The target is holo-[acyl-carrier-protein] synthase from an unclassified member of the Enterobacteriaceae, and the sequence used may be one domain of it. The site lies mostly on β-strands, where a stretch rich in isoleucine is bordered by polar and charged side chains.

Target sequence: MKIIGIGIDIVEIKRIKKIFYKFKNRFAHKILSINEWNYYIKNNNKHNIYYLAKRFAIKESAVKALHTGFTNGIFFNQFELYSNKNGKPKLKFFNQALNIVNKMQYKNIHISLSDEKKYVCAIVIIEG

Starting design, a 69-residue minibinder: MSRRERRYKFEARPPSPNPRLTADVVVDEDTGEAIVHVTLTTYDPKTGKRSTKEIVIYLKNGKARIRRL

In silico complex, binder last:
């Protein structure tokens, strides 16, 4: 096994609340992939803050694991957090983020999210 | 010890002592198995109390098993 990259991030729920209060759907639209956005709009938001906080944290972790940050044409909406049939969280990549991850020729990507009362913690592990 | 290991350490950026999130990784070069130890440390300045929460991620055969401590 080879670890190609690891990214970790921690997001304070209060911070996401403040940003969401100020920018609402503009913030969500910037953060979310097309599929995440369609779900977000359709379901009208009972858990918006956690939905956004989780996606913010995991996507920050992802670009750290890629060694890129949100630079050179890589944006939040090029990443998508979803659950497979077993309920296991997974990441999808689109556009420039997909190009970068494909160049790494990874074997596996593992992710984990932890919901704390005040924080969301995320880790992305890229295995080669 | 004579085991072949590779070690990595990561910290959430920007670095902060409160909250602080770190990941310590050990890869066994012989088996290709890895252990990722994630630590969240928080400090409540009102009470002076520190809290540490940990997860351990075991990577084996392309699978991850998570143990919360």
């Amino acid at each position: 096994m080879k670890i190609i990259g690891i990214g970790i991030d921690i997001v304070e729920i209060k911070r996401i609340k403040k940003i969401f209060y100020k920018f609402k759907n503009r913030f969500a639209h910037k953060i979310l992939s097309i599929n995440e956005w369609n779900y977000y709009i359709k379901n009208n938001n009972k858990h918006n803050i956690y939905y956004l906080a989780k996606r913010f944290a995991i996507k920050e972790s992802a670009v750290k694991a890629l060694h890129t940050g949100f630079t050179n044409g890589i944006f939040f909406n090029q990443f998508e957090l979803y659950s497979n049939k077993n309920g296991k969280p997974k990441l999808k990549f689109f556009n420039q983020a997909l190009n970068i991850v494909n160049k790494m020729q990874y074997k596996n990507i593992h992710i984990s999210l932890s919901d704390e009362k005040k924080y969301v913690c995320a880790i992305v592990i890229i295995e080669g | 010890m004579s085991r072949r290991e590779r070690r990595y350490k990561f910290e959430a950026r920007p670095p902060s002592p409160n909250p602080r999130l770190t990941a310590d990784v050990v890869v066994d070069e012989d088996t290709g198995e890895a252990i990722v130890h994630v630590t969240l440390t928080t400090y409540d300045p009102k009470t002076g109390k520190r809290s540490t929460k940990e997860i351990v991620i075991y990577l084996k055969n392309g699978k991850a098993r998570i143990r919360r401590l």

All structures and binding effects described here are computed, and none has been measured.

At the start, binder F10, A12, L21, A23 and V25 lie along the target strand running from I6 to I10. Binder V36, I57, L59 and A64 together cover target H110, I123 and I125. Binder P19 and T42 meet target Y119, while binder L40 and K53 meet target E116.

Step 1, I66V, is predicted to be neutral. On binder strand 5, isoleucine and valine both only graze target S112, so the missing methyl group probably has little to do at the interface. The starting design remains the current lead.

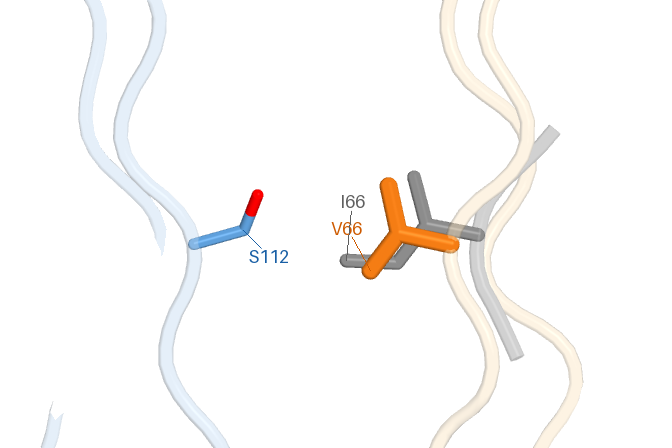
I66V beside target S112, with the old side chain gray, the new one orange and target residues blue. The close-ups each come from a single predicted structure, whose polar contacts are dashed; the text goes by what most predictions agree on, which may be fewer bonds.

Step 2, T42I, ranks about level with the current lead and is not kept. Either side chain rests against target Y119 from binder strand 3, and trading the hydroxyl for more hydrocarbon brings no new partner.

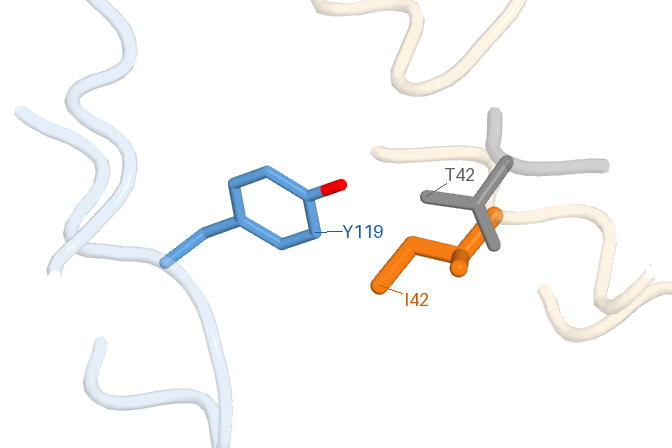
T42I beside target Y119.

Step 3, A23L/L40Q, is expected to be a far weaker binder. Binder A23 on strand 2 sits against target I8, and binder L40 on strand 3 against target E116 and C121. The variant cannot be placed reliably. Leucine may crowd a tight space, or glutamine may bury an unpaired amide, but the two effects cannot be separated.

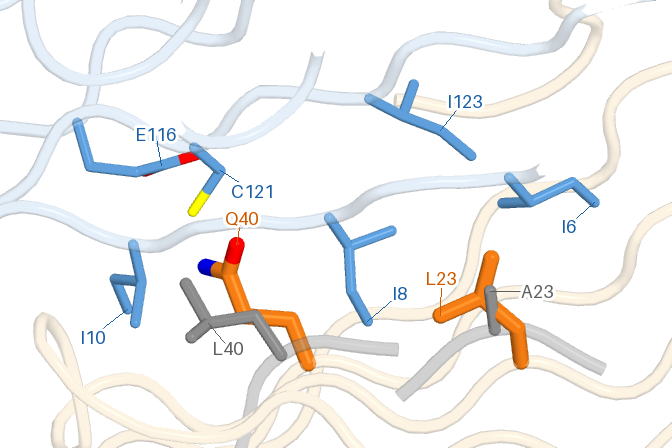
A23L/L40Q laid onto the earlier design's pose, with target I6, I8, I10, E116, C121 and I123.

Step 4, V25P/R68A, ranks far lower, and its binding mode is uncertain. In the current lead, V25 contacts target I6, while R68 only brushes target L113 and S114. Proline lacks a backbone amide hydrogen and could disrupt binder strand 2, although losing the arginine may also matter.

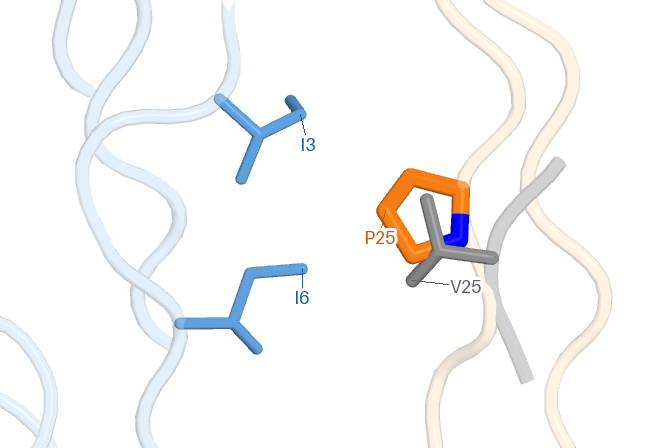
V25P laid onto the earlier design's pose, near target I3 and I6.

Step 5, A12V, is predicted to diminish binding. This binder loop alanine lies against target I8 and D9, and valine keeps both while adding target I10. The added contact does not explain the decline; perhaps a branched side chain fits awkwardly so close to the target strand.

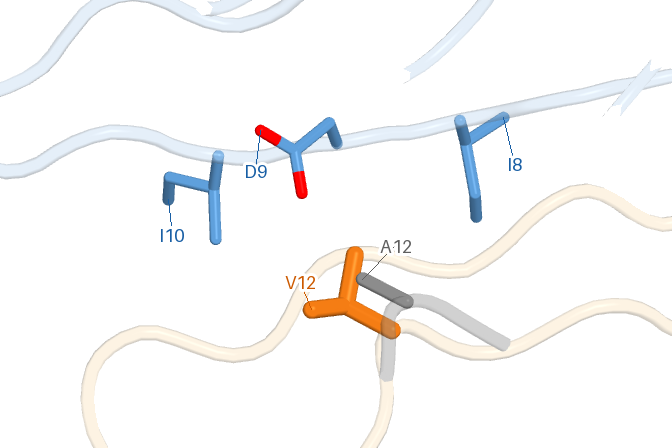
A12V with target I8, D9 and I10.

Step 6, L59R, underperforms in silico. The leucine on binder strand 4 nestles among target M1, H110 and I125, whereas the arginine variant has no dependable placement. A charged group is probably a poor match for this largely nonpolar patch.

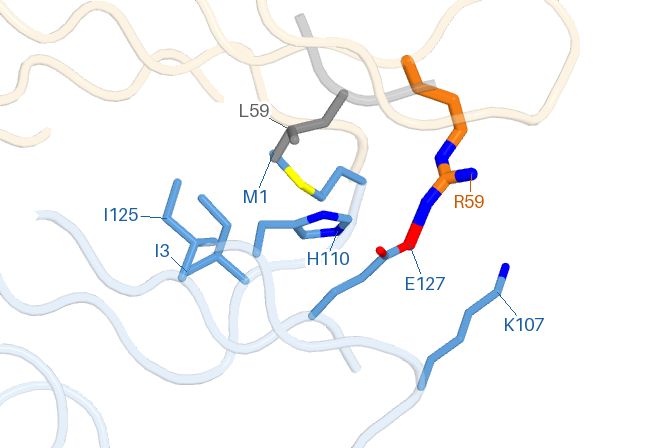
L59R with target M1, I3, K107, H110, I125 and E127.

Step 7, P19L/A34I, ranks lower. At binder position 19, leucine retains proline's contacts with target I10 and Y119. Binder A34 hardly reaches target M1, while its replacement meets target K2 and I3. Elsewhere, binder P15 gains target I10 and E12, and binder L59 loses target M1. These contacts give no clear reason for the drop.

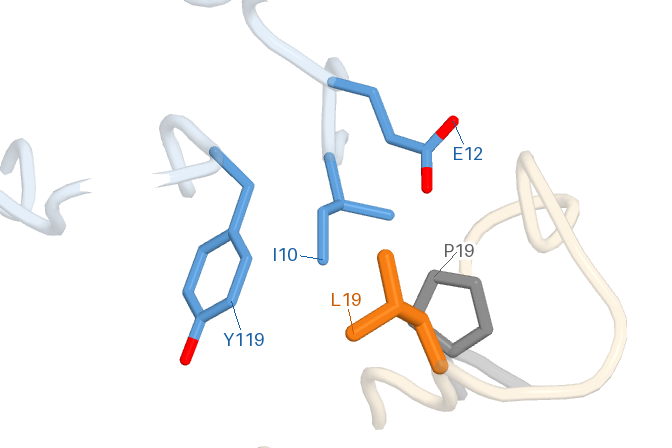
P19L with target I10, E12 and Y119.

Step 8, S2P/I55M, is predicted to boost binding. Binder position 2, in a loop, has no lasting target contact before or after. On binder strand 4, I55 only skims target S112, whereas methionine settles against it. The longer, flexible side chain is a plausible cause, though neither edit is tested alone. Both are carried into the current lead.

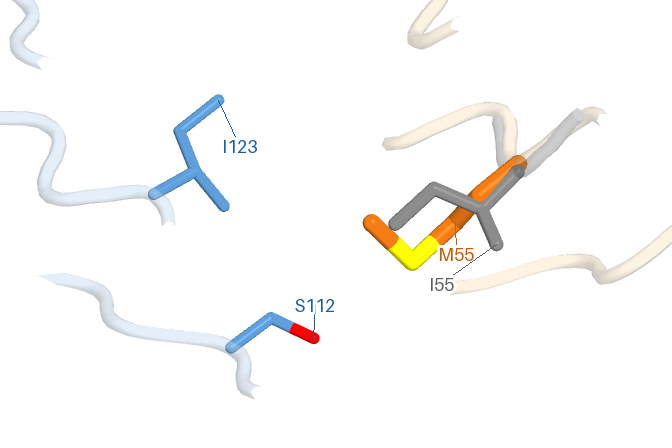
I55M with target S112 and I123.

Step 9, R13D/L21W, is predicted to be strongly deleterious, and no reliable complex emerges. Binder L21 on strand 2 fits among target I8, D9, I10 and C121, where tryptophan may be too large. Binder R13 lightly touches target D9 and K64, so reversing its charge could contribute too.

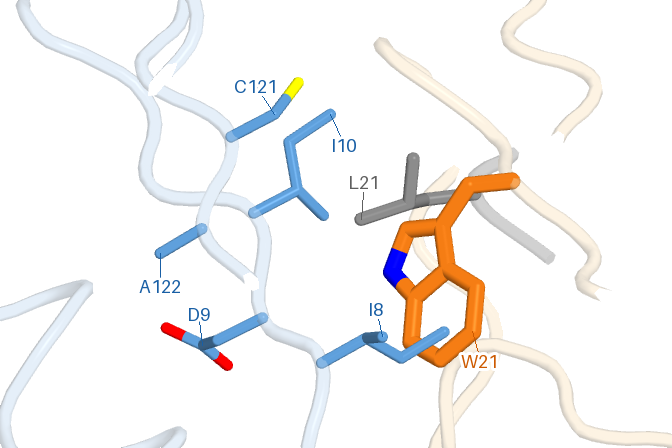
L21W laid onto the earlier design's pose, with target I8, D9, I10, C121 and A122.

Step 10, V36M/L40M, underperforms by a wide margin in silico. On binder strand 3, V36 contacts target I125, and L40 contacts target E116 and C121. With the methionines, the binder's position becomes uncertain. Both replacements are nonpolar, which suggests that shape matters at one or both sites.

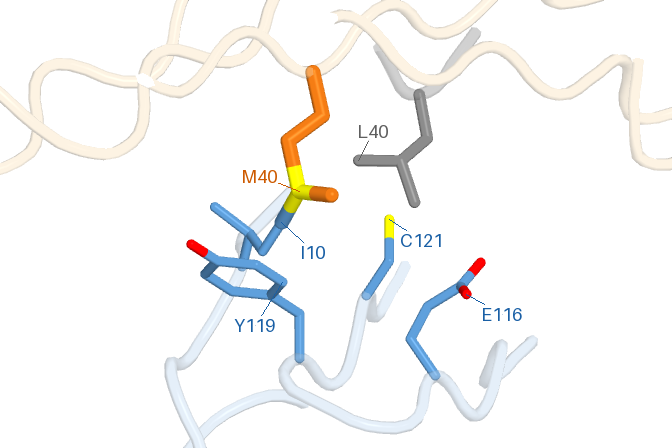
L40M with target I10, E116, Y119 and C121.

Step 11, T22V/K53A, is expected to be a weaker binder. Binder position 22 has only marginal contact with target I8 either way. Binder K53 leans on target E116 and forms a salt bridge with it, and alanine does neither. Binder I57 also loses target I125. These losses along strand 4 may explain the result, but T22V cannot be excluded.

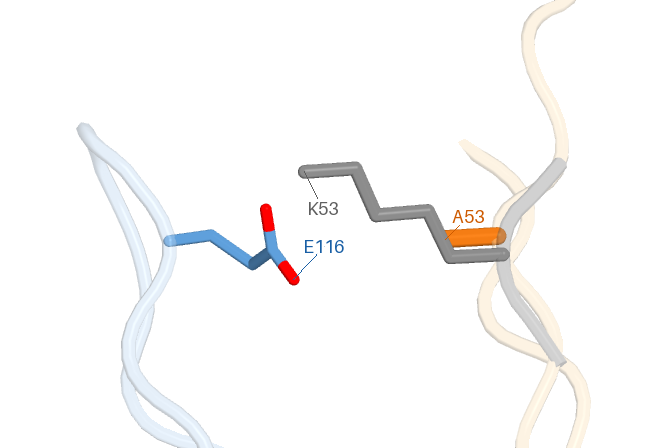
K53A beside target E116.

Step 12, A12S, ranks lower. Serine keeps the contact with target I8 but loses target D9, while binder R68 gains a hydrogen bond to target S114. Since valine also falls short here, the loop seems to suit alanine's lone methyl better than added bulk or polarity.

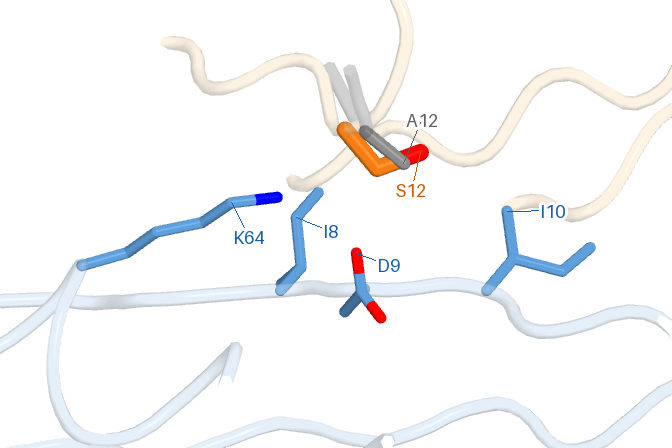
A12S with target I8, D9, I10 and K64.

Step 13, P19F/G32L, is predicted to diminish binding sharply, leaving no trustworthy pose. In the current lead, P19 lies against target I10 and Y119, and G32 just reaches target M1. The aromatic ring may crowd its neighbors, or binder strand 3 may need glycine's backbone freedom.

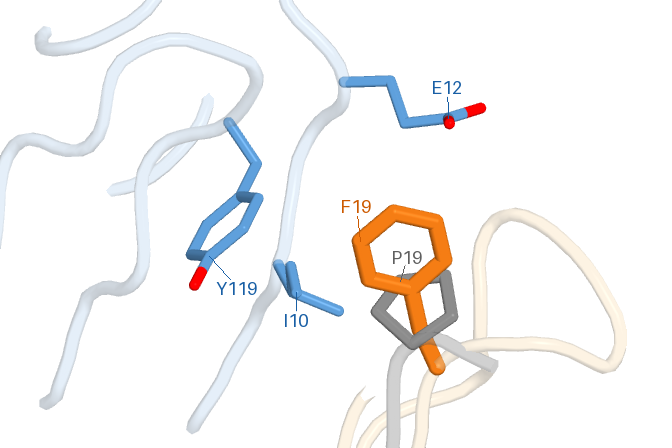
P19F with target I10, E12 and Y119.

Step 14, P19A/M55K, far outperforms the current lead in silico and replaces it. Binder A19 keeps target Y119 but gives up target I10. Where methionine simply rested on target S112, binder K55 hydrogen-bonds to target S112 and S114. Binder K53 meanwhile loses its close packing with target E116. An amine is a natural partner for serine hydroxyls, but the smaller residue at position 19 may share the credit.

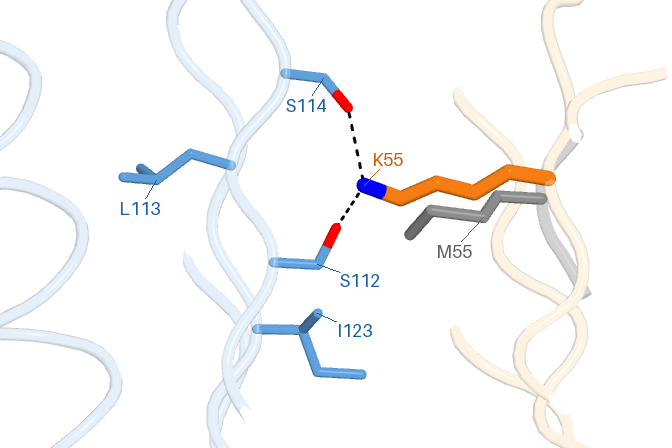
M55K with target S112, L113, S114 and I123.

Step 15, P14A, is predicted to be deleterious. In the current lead, this loop proline contacts target I10, E12 and Y119, of which alanine retains only Y119. The ring probably supplies contact surface and may also hold the loop in shape.

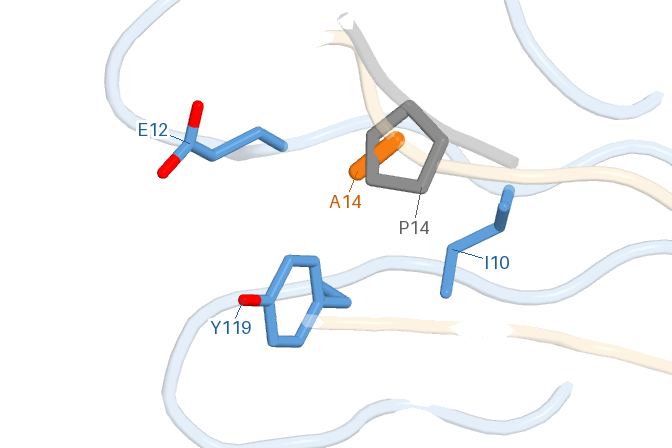
P14A with target I10, E12 and Y119.

Step 16, A34S, is predicted to be beneficial and is kept. On binder strand 3, alanine grazes target M1 and I3, and serine only I3. The larger changes are elsewhere: binder P15 gains target I10 and Y119, and binder S16 hydrogen-bonds to that tyrosine. Binder F10 loses target I8, binder V25 loses target I6, and binder K53 loses its salt bridge to target E116. The serine's own contacts do not explain the gain, which may reflect a shift in how the binder sits.

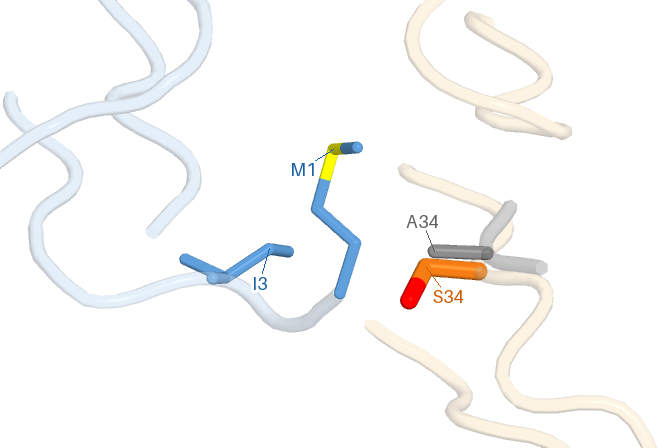
A34S with target M1 and I3.

The best design overall carries S2P/P19A/A34S/I55K relative to the start. It ranks far higher than the starting design, and its interface is predicted with confidence.

Final sequence: MPRRERRYKFEARPPSPNARLTADVVVDEDTGESIVHVTLTTYDPKTGKRSTKEKVIYLKNGKARIRRL

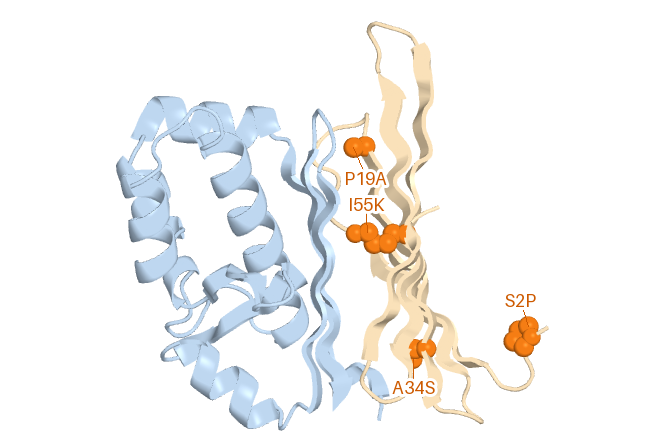
The final complex, with the target pale blue, the binder pale orange and side chains that differ from the start as orange spheres.

The predictions favor a closely fitted nonpolar face over the target's strands. Binder L21, A23 and L40 cover the region around target I8, I10 and C121, while binder V36, I57 and L59 gather around target I125. Arginine is disfavored at binder position 59. Variants that enlarge binder positions 21 or 23, reshape 36 and 40, or put proline at 25 all rank far lower, though each involves paired edits.

Near target D9, I10 and Y119, the predictions favor alanine at binder position 12, proline at 14 and, on paired evidence only, a small residue at 19 over leucine or phenylalanine. Serine is preferred to alanine at binder position 34. At the polar edge, the favored design offers K55 as a hydrogen-bond donor to target S112 and S114, and keeps K53 beside target E116, although the salt bridge itself appears dispensable.